Q: The target is a WXG100 family type VII secretion target from Micrococcales: MSNVLGMDIAAARDLVRVMNVDADSITQITSRLTQQLQSTPWYGPDAQRFNADWTGQYVPALQRVVEALQANAAALAQQADDQETASS

The starting antibody Fv, with heavy (HC) and light (LC) chains each numbered sequentially, is: VH: EVQLVESGGGLVQPGGSLRLSCAASGFTISLYYIHWVRQAPGKGLEWVARINELFSLRRYADSVKGRFTISADTSKNTAYLQMNSLRAEDTAVYYCARGDGSISKDSELKFYWGQGTLVTVSS VL: DIQMTQSPSSLSASVGDRVTITCRASQDISLDDLDKLAWYQQKPGKAPKLLIYWADSLASGVPSRFSGSGSGTDFTLTISSLQPEDFATYYCQQYDYRGWTFGQGTKVEIK

The two are predicted to dock like this:
Amino acid sequence: MSNVLGMDIAAARDLVRVMNVDADSITQITSRLTQQLQSTPWYGPDAQRFNADWTGQYVPALQRVVEALQANAAALAQQADDQETASS
Amino acid sequence: EVQLVESGGGLVQPGGSLRLSCAASGFTISLYYIHWVRQAPGKGLEWVARINELFSLRRYADSVKGRFTISADTSKNTAYLQMNSLRAEDTAVYYCARGDGSISKDSELKFYWGQGTLVTVSS
Amino acid sequence: DIQMTQSPSSLSASVGDRVTITCRASQDISLDDLDKLAWYQQKPGKAPKLLIYWADSLASGVPSRFSGSGSGTDFTLTISSLQPEDFATYYCQQYDYRGWTFGQGTKVEIK
């Protein structure tokens, strides 16, 4: 099959799809959990700490993962397109 | 109760501008994808744009890129569609809709739609 | 982006008939066994009403005569026994990460 510097174009496109779907899933899960947290009657120091960590640390980290997945999926899609053209 | 109410539609000349609003109640608008979908008279549904404000994600249909801007104001729980350089083919009823966060068949999926606001672009 | 093509554009049928509407996506919209495809019913002057989601899951309050099938790029809405209130235009919709795309619609008219 593939050469040392080539790619399996079909497998690469599958990975692009998975990366984008997973980025979307992370976005959706984060949104639903944030809404659930806001609507849950949970009070006191433990609740305050978790809410602060969630909004201040975990959501921004998830945003960075989503950005990375989307950027790398776009780059891989471009590489697959370039490889397909070169192999035509 | 989840509700979306569109406003800001009206008559505008070609090349003009108009801003549509989508006021949300029963949920926090910044946490969900909010979509604009339009329907020209006698025609089908056409997706226009979406926003997820929490993740600062925006996408546009090719037919509106560069002319339309989607935004949200969390303090007012409202999404907006700024429409510039309007053309006759932009004449439509504009709906806003909320996407659903479900990622599993085990969860019921609910999409919520407003009742629409009419935009007419005519000389 | 993903184009959704419905067939037919319109049809006429009698009450009691089995009606089938097809929808083809220009690209695969499946992930594993999860197809991000919905079907809507729309009557004049009203917002679209969700019938089917995940290609084959019946939305709450929708009569069981409606069903969806298919995967990947080819999807079908079936009305097993058409009723007078089913006069409407039907749209397929993909709702994956690429944004929403709708088919052009299928108008169902009673003979």

A: All structures and binding changes discussed here are computational predictions, not observations.

Q: What happens in round one, with HC Leu31→His, HC Leu54→Asn, LC Ser30→Asp and LC Tyr97→Val?

A: Predicted affinity falls sharply. In the starting design, HC Leu31 (CDR-H1) rests against target Ser31, Thr34 and Gln35, HC Leu54 (CDR-H2) against target Val59, and LC Tyr97 (CDR-L3) against target Asn20, Val21 and Asp24. Polar or smaller replacements may weaken this packing, but the variant has no reliable pose to confirm it.

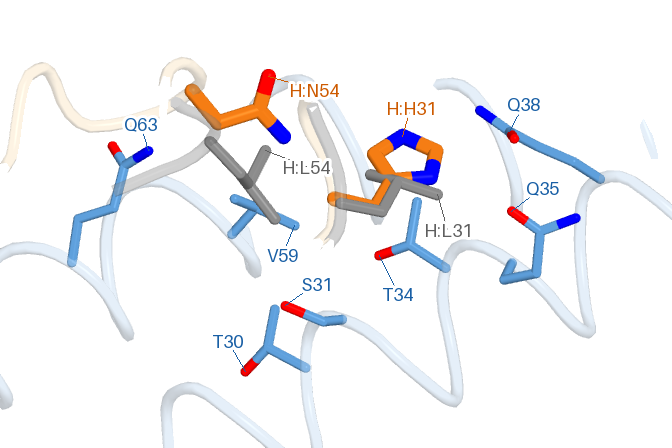
HC Leu31→His and Leu54→Asn, overlaid on the earlier pose near target Ser31, Thr34, Gln35 and Val59, with old side chains gray, new ones orange and target residues blue. These views use one predicted model apiece and draw its polar contacts as dashes; the description keeps to bonds found in a majority of the models.

Q: What about HC Leu31→Tyr, Tyr33→Phe, Asp100→Leu and Gly101→Val?

A: The calculation strongly disfavors them. In the starting design, HC Tyr33 lies against target Thr27 and Gln28, and the backbone of HC Gly101 (CDR-H3) hydrogen-bonds to target Arg32. The variant's placement is too uncertain to single out a cause.

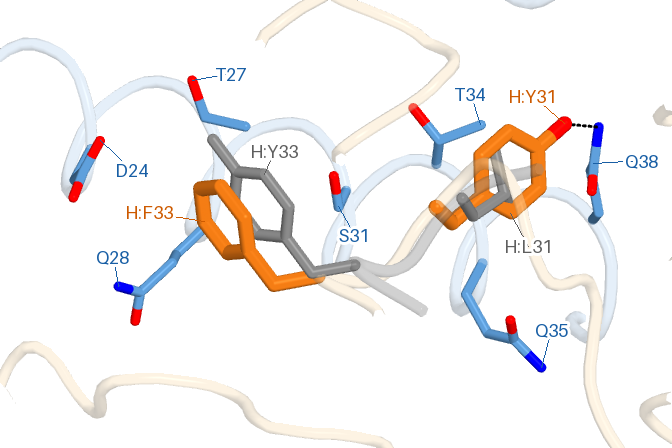
HC Leu31→Tyr and Tyr33→Phe, with target Thr27, Gln28, Ser31 and Gln35.

Q: And HC Tyr33→Lys, HC Ser107→Ile and LC Ile29→Leu?

A: These are predicted to impair binding severely, leaving no dependable pose. Only HC Tyr33 has steady target contacts beforehand, so losing its ring is a plausible, unproven cause.

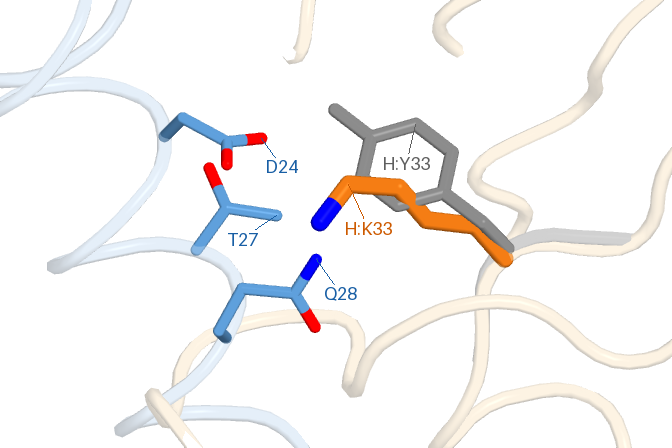
HC Tyr33→Lys, overlaid on the earlier pose beside target Asp24, Thr27 and Gln28.

Q: Round four combines HC Tyr32→His, HC Leu54→Ile, HC Phe55→Met and LC Ile29→Val. What follows?

A: Predicted affinity is essentially unchanged, so the starting design remains the current lead. HC Met55 keeps phenylalanine's contacts with target Thr27, Thr30, Gln63 and Val66 and adds Leu62, suggesting that a long, flexible hydrophobic chain can stand in for the ring. HC Ile54 trades target Val59 for Thr34, while HC His32 only grazes target Gln35, where tyrosine packs.

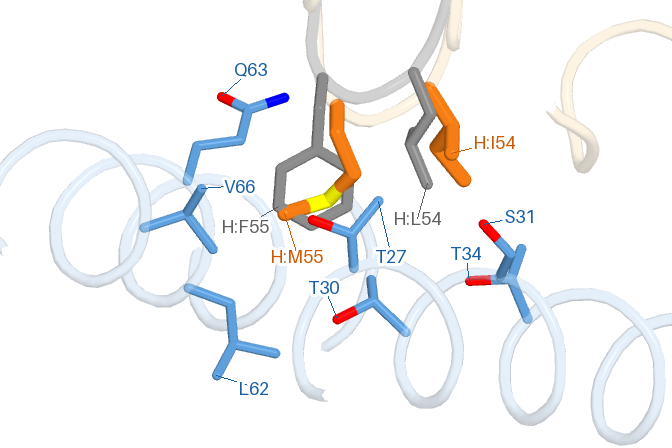
HC Phe55→Met and Leu54→Ile, with target Thr27, Thr30, Thr34, Leu62, Gln63 and Val66.

Q: How do HC Ser102→Thr, HC Ile103→Leu and LC Asp32→Arg fare?

A: They are predicted to improve binding, and all three enter the current lead. LC Arg32 (CDR-L1) forms a salt bridge with target Asp22, which the original aspartate's negative charge would not suit. HC Leu103 keeps isoleucine's packing against target Ser25, Gln28 and Ile29 and also reaches Arg32. HC Thr102 stays peripheral. This round cannot apportion the credit.

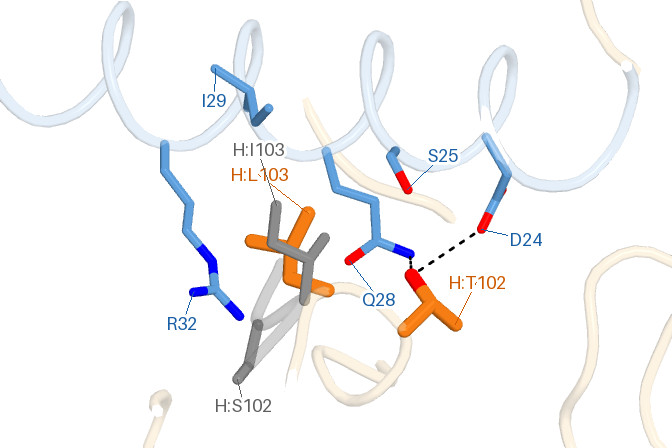
HC Ile103→Leu and Ser102→Thr, with target Ser25, Gln28, Ile29 and Arg32.

Q: Next are HC Thr28→Tyr, HC Leu31→Tyr, LC Arg32→Tyr and LC Tyr97→Leu.

A: Predicted affinity drops steeply, and no trustworthy pose emerges. Tyrosine at LC 32 cannot make the salt bridge, and bulky rings in CDR-H1 may disturb the current lead's hydrogen bonds from HC Thr28 to target Gln35 and Gln38.

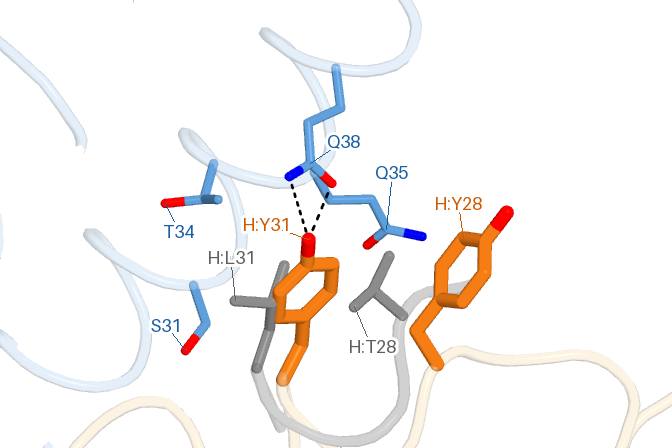
HC Leu31→Tyr and Thr28→Tyr, with target Ser31, Thr34, Gln35 and Gln38.

Q: What do HC Leu54→Ile, HC Phe55→Asp, LC Asp28→Asn and LC Ser30→Asn do?

A: They are heavily disfavored by the calculation. The current lead's LC Asp28 and Ser30 both hydrogen-bond to target Arg17 through their backbones. Without a credible new pose the cause is uncertain, but HC Asp55 is a suspect, bringing charge to a partly hydrophobic patch that includes target Val66.

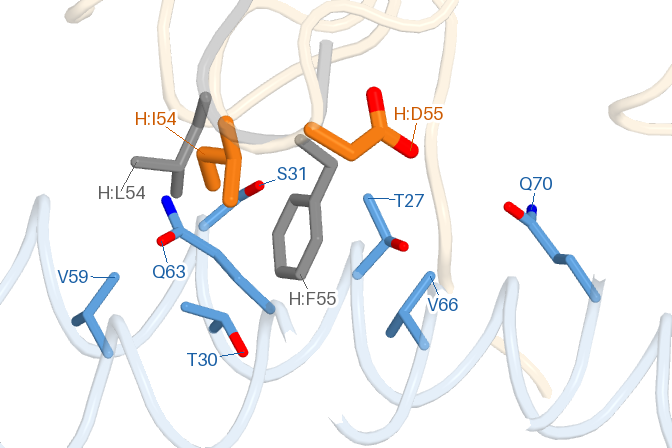
HC Phe55→Asp and Leu54→Ile, overlaid on the earlier pose near target Thr30, Val59, Gln63 and Val66.

Q: What about LC Tyr97→Ser alone?

A: It is predicted to impair binding greatly. Serine hydrogen-bonds to the backbone of target Asn20 and still touches Asp24, but loses tyrosine's contact with Val21. Farther away, HC Thr28 loses its hydrogen bonds. In this setting, a small polar group seems a poor exchange for the ring's broad packing.

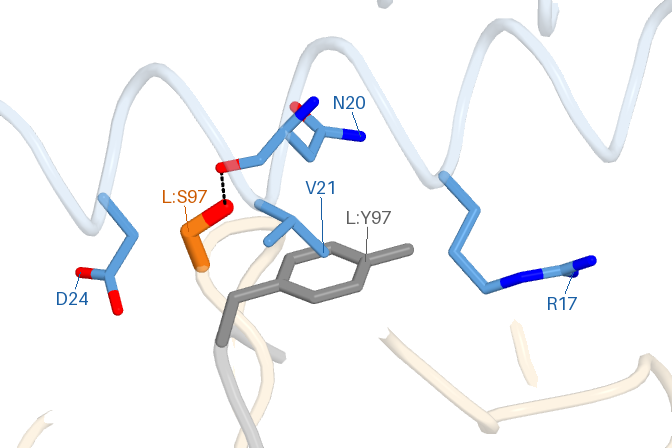
LC Tyr97→Ser, with target Asn20, Val21 and Asp24.

Q: Round nine brings HC Phe27→Leu, Tyr33→Gln and Leu57→Ala. What results?

A: Predicted affinity falls a long way, with no convincing pose. In the current lead, HC Phe27 and Leu57 only brush the target, whereas HC Tyr33 hydrogen-bonds to target Asp24. That bond may matter, though the other mutations could alter loop shape.

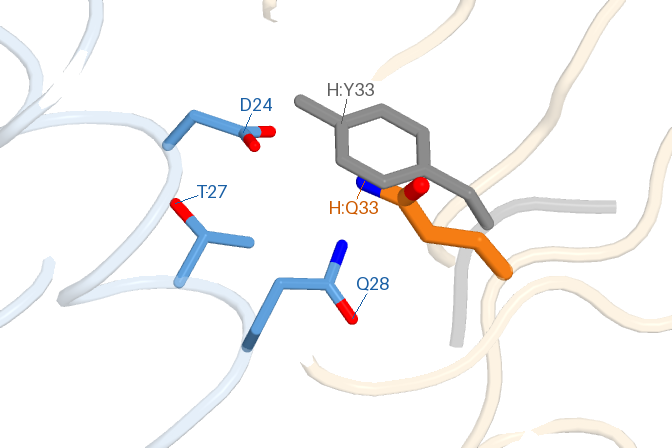
HC Tyr33→Gln, with target Asp24, Thr27 and Gln28.

Q: And HC Phe27→Leu, HC Phe55→Leu and LC Tyr97→Arg?

A: The calculation disfavors this set by a wide margin. It removes the rings that contact target Val66 and Val21, from HC 55 and LC 97 respectively. Lost packing is plausible, but the complex is too poorly defined to tell.

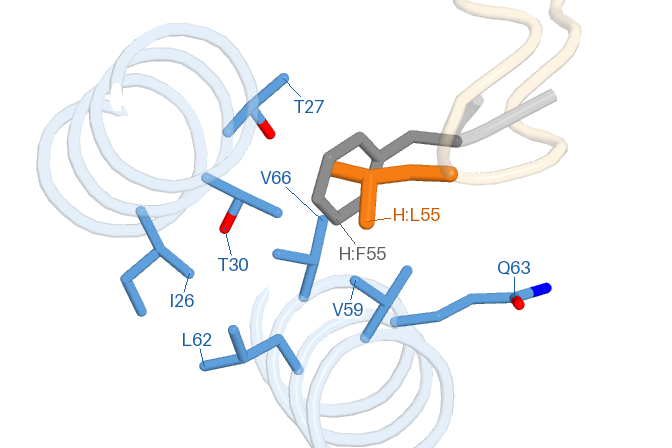
HC Phe55→Leu, with target Thr27, Thr30, Gln63 and Val66.

Q: What does LC Arg32→Asn do by itself?

A: It is predicted to impair binding. The shorter, neutral asparagine loses the salt bridge to target Asp22 and finds no steady partner, and LC Asp28 loses its backbone bond to target Arg17. This suggests that the arginine contributes to round five's gain.

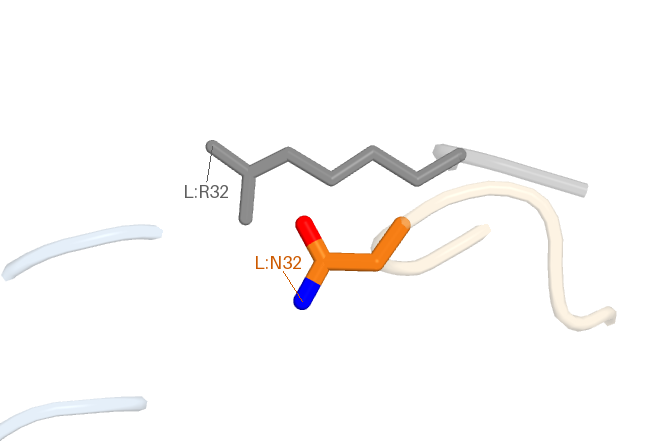
LC Arg32→Asn, with the old binder laid onto the new pose and no target residue near enough to draw.

Q: And HC Asn52→Gln, in CDR-H2?

A: Predicted affinity holds about level, so the mutation is not kept. The longer glutamine packs against target Thr27 and hydrogen-bonds to Ser31, both of which asparagine only skims. However, HC Leu31 and Tyr32 lose their packing on target Ser31, perhaps offsetting the gain.

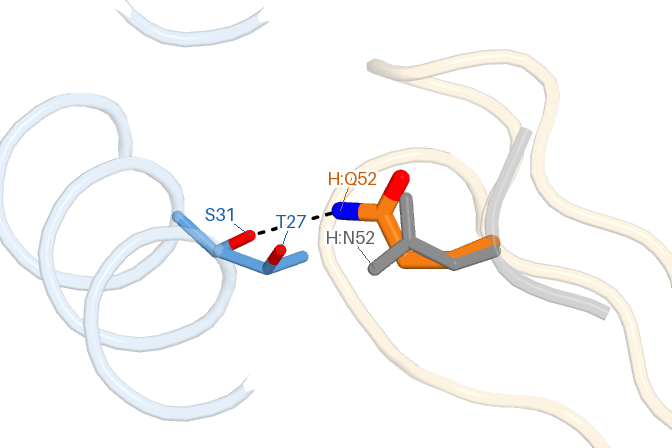
HC Asn52→Gln, with target Thr27 and Ser31.

Q: What comes of HC Ser107→Glu, LC Lys36→Tyr, LC Asp96→Met and LC Tyr97→Ser?

A: The calculation favors them, and all four join the current lead. HC Glu107 forms a salt bridge with target Arg32, and LC Met96 packs against target Arg17 and Val21, where neither predecessor has a steady contact. LC Tyr36 just reaches target Val21, and HC Arg50 gains a salt bridge with target Asp24.

LC Ser97, so costly alone, now contacts target Asn20 and Val21. Methionine next door may make up for the missing ring, though no variant isolates that effect.

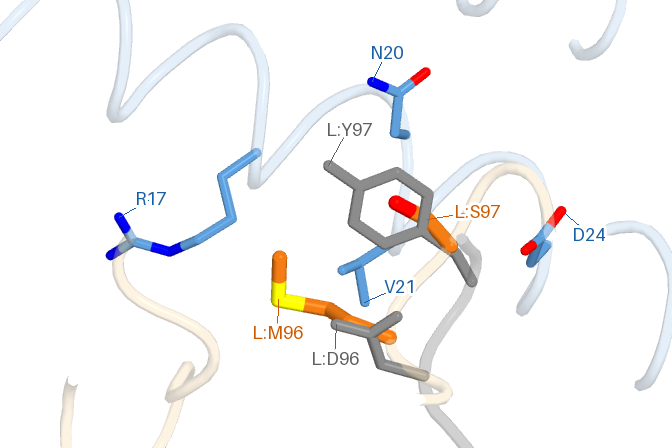
LC Tyr97→Ser and Asp96→Met, with target Arg17, Asn20, Val21 and Asp24.

Q: How about LC Asp28→Ser, Arg32→Ser and Ser97→Glu?

A: Predicted affinity falls. The two new serines give up the salt bridges to target Arg17 and Asp22, and LC Glu97 loses its predecessor's packing on target Asn20 and Val21. Each loss may contribute, and the one at LC 32 echoes round eleven.

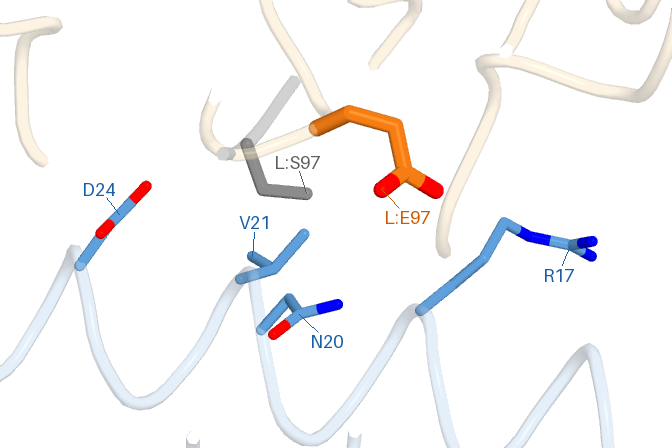
LC Ser97→Glu, with target Arg17, Asn20, Val21 and Asp24.

Q: What happens with HC Gly101→Arg?

A: This mutation is predicted to improve binding and is carried forward. Glycine offers only a backbone hydrogen bond to target Gln28. Arginine lies along target Gln28 and Arg32, hydrogen-bonds to target Gln35 and the backbone of Ser31, and bonds to target Arg32 through its own backbone. Its reach and hydrogen-bond donors apparently outweigh having a like charge nearby.

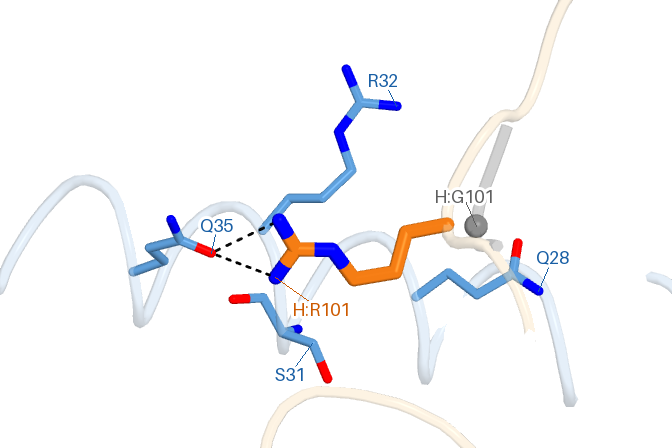
HC Gly101→Arg, with target Gln28, Ser31, Arg32 and Gln35.

Q: Which design is best overall?

A: The one combining rounds five, thirteen and fifteen, with predicted binding far better than the start and a confidently modelled interface: VH: EVQLVESGGGLVQPGGSLRLSCAASGFTISLYYIHWVRQAPGKGLEWVARINELFSLRRYADSVKGRFTISADTSKNTAYLQMNSLRAEDTAVYYCARGDRTLSKDEELKFYWGQGTLVTVSS VL: DIQMTQSPSSLSASVGDRVTITCRASQDISLRDLDYLAWYQQKPGKAPKLLIYWADSLASGVPSRFSGSGSGTDFTLTISSLQPEDFATYYCQQYMSRGWTFGQGTKVEIK

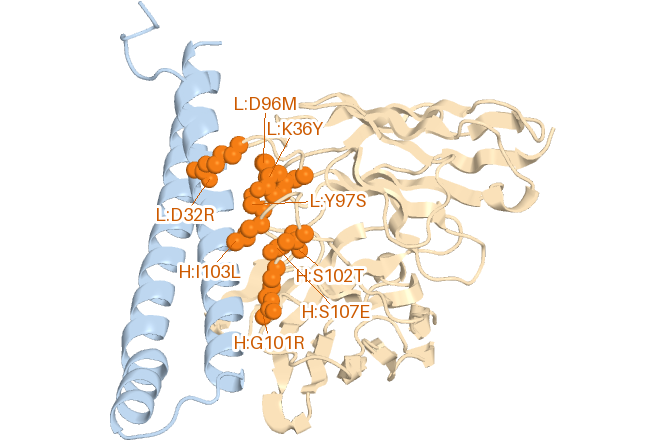
The final complex, with the target pale blue, the binder pale orange and side chains that differ from the start as orange spheres.

Q: So what does this target want from a binder?

A: The predictions favor hydrophobic packing along its helices, supported by matched charges. HC Phe55 covers the patch around target Val59, Leu62 and Val66, with methionine apparently tolerated. Leucines at HC 31, 54 and 103 add packing, and LC Leu31 and Met96 cover target Val21.

Single mutations support long, positive side chains at HC 101, by target Gln35, and LC 32, opposite target Asp22. Less directly, the models favor acids at LC 28 and HC 107 for target Arg17 and Arg32, and HC Arg50 and Tyr33 for target Asp24.

They argue against neutralizing LC 32 or shrinking LC Tyr97 without compensating contacts nearby. Replacing HC Leu31 or Tyr33, or putting aspartate or leucine at HC 55, also looks risky, although those mutations appear only in combinations.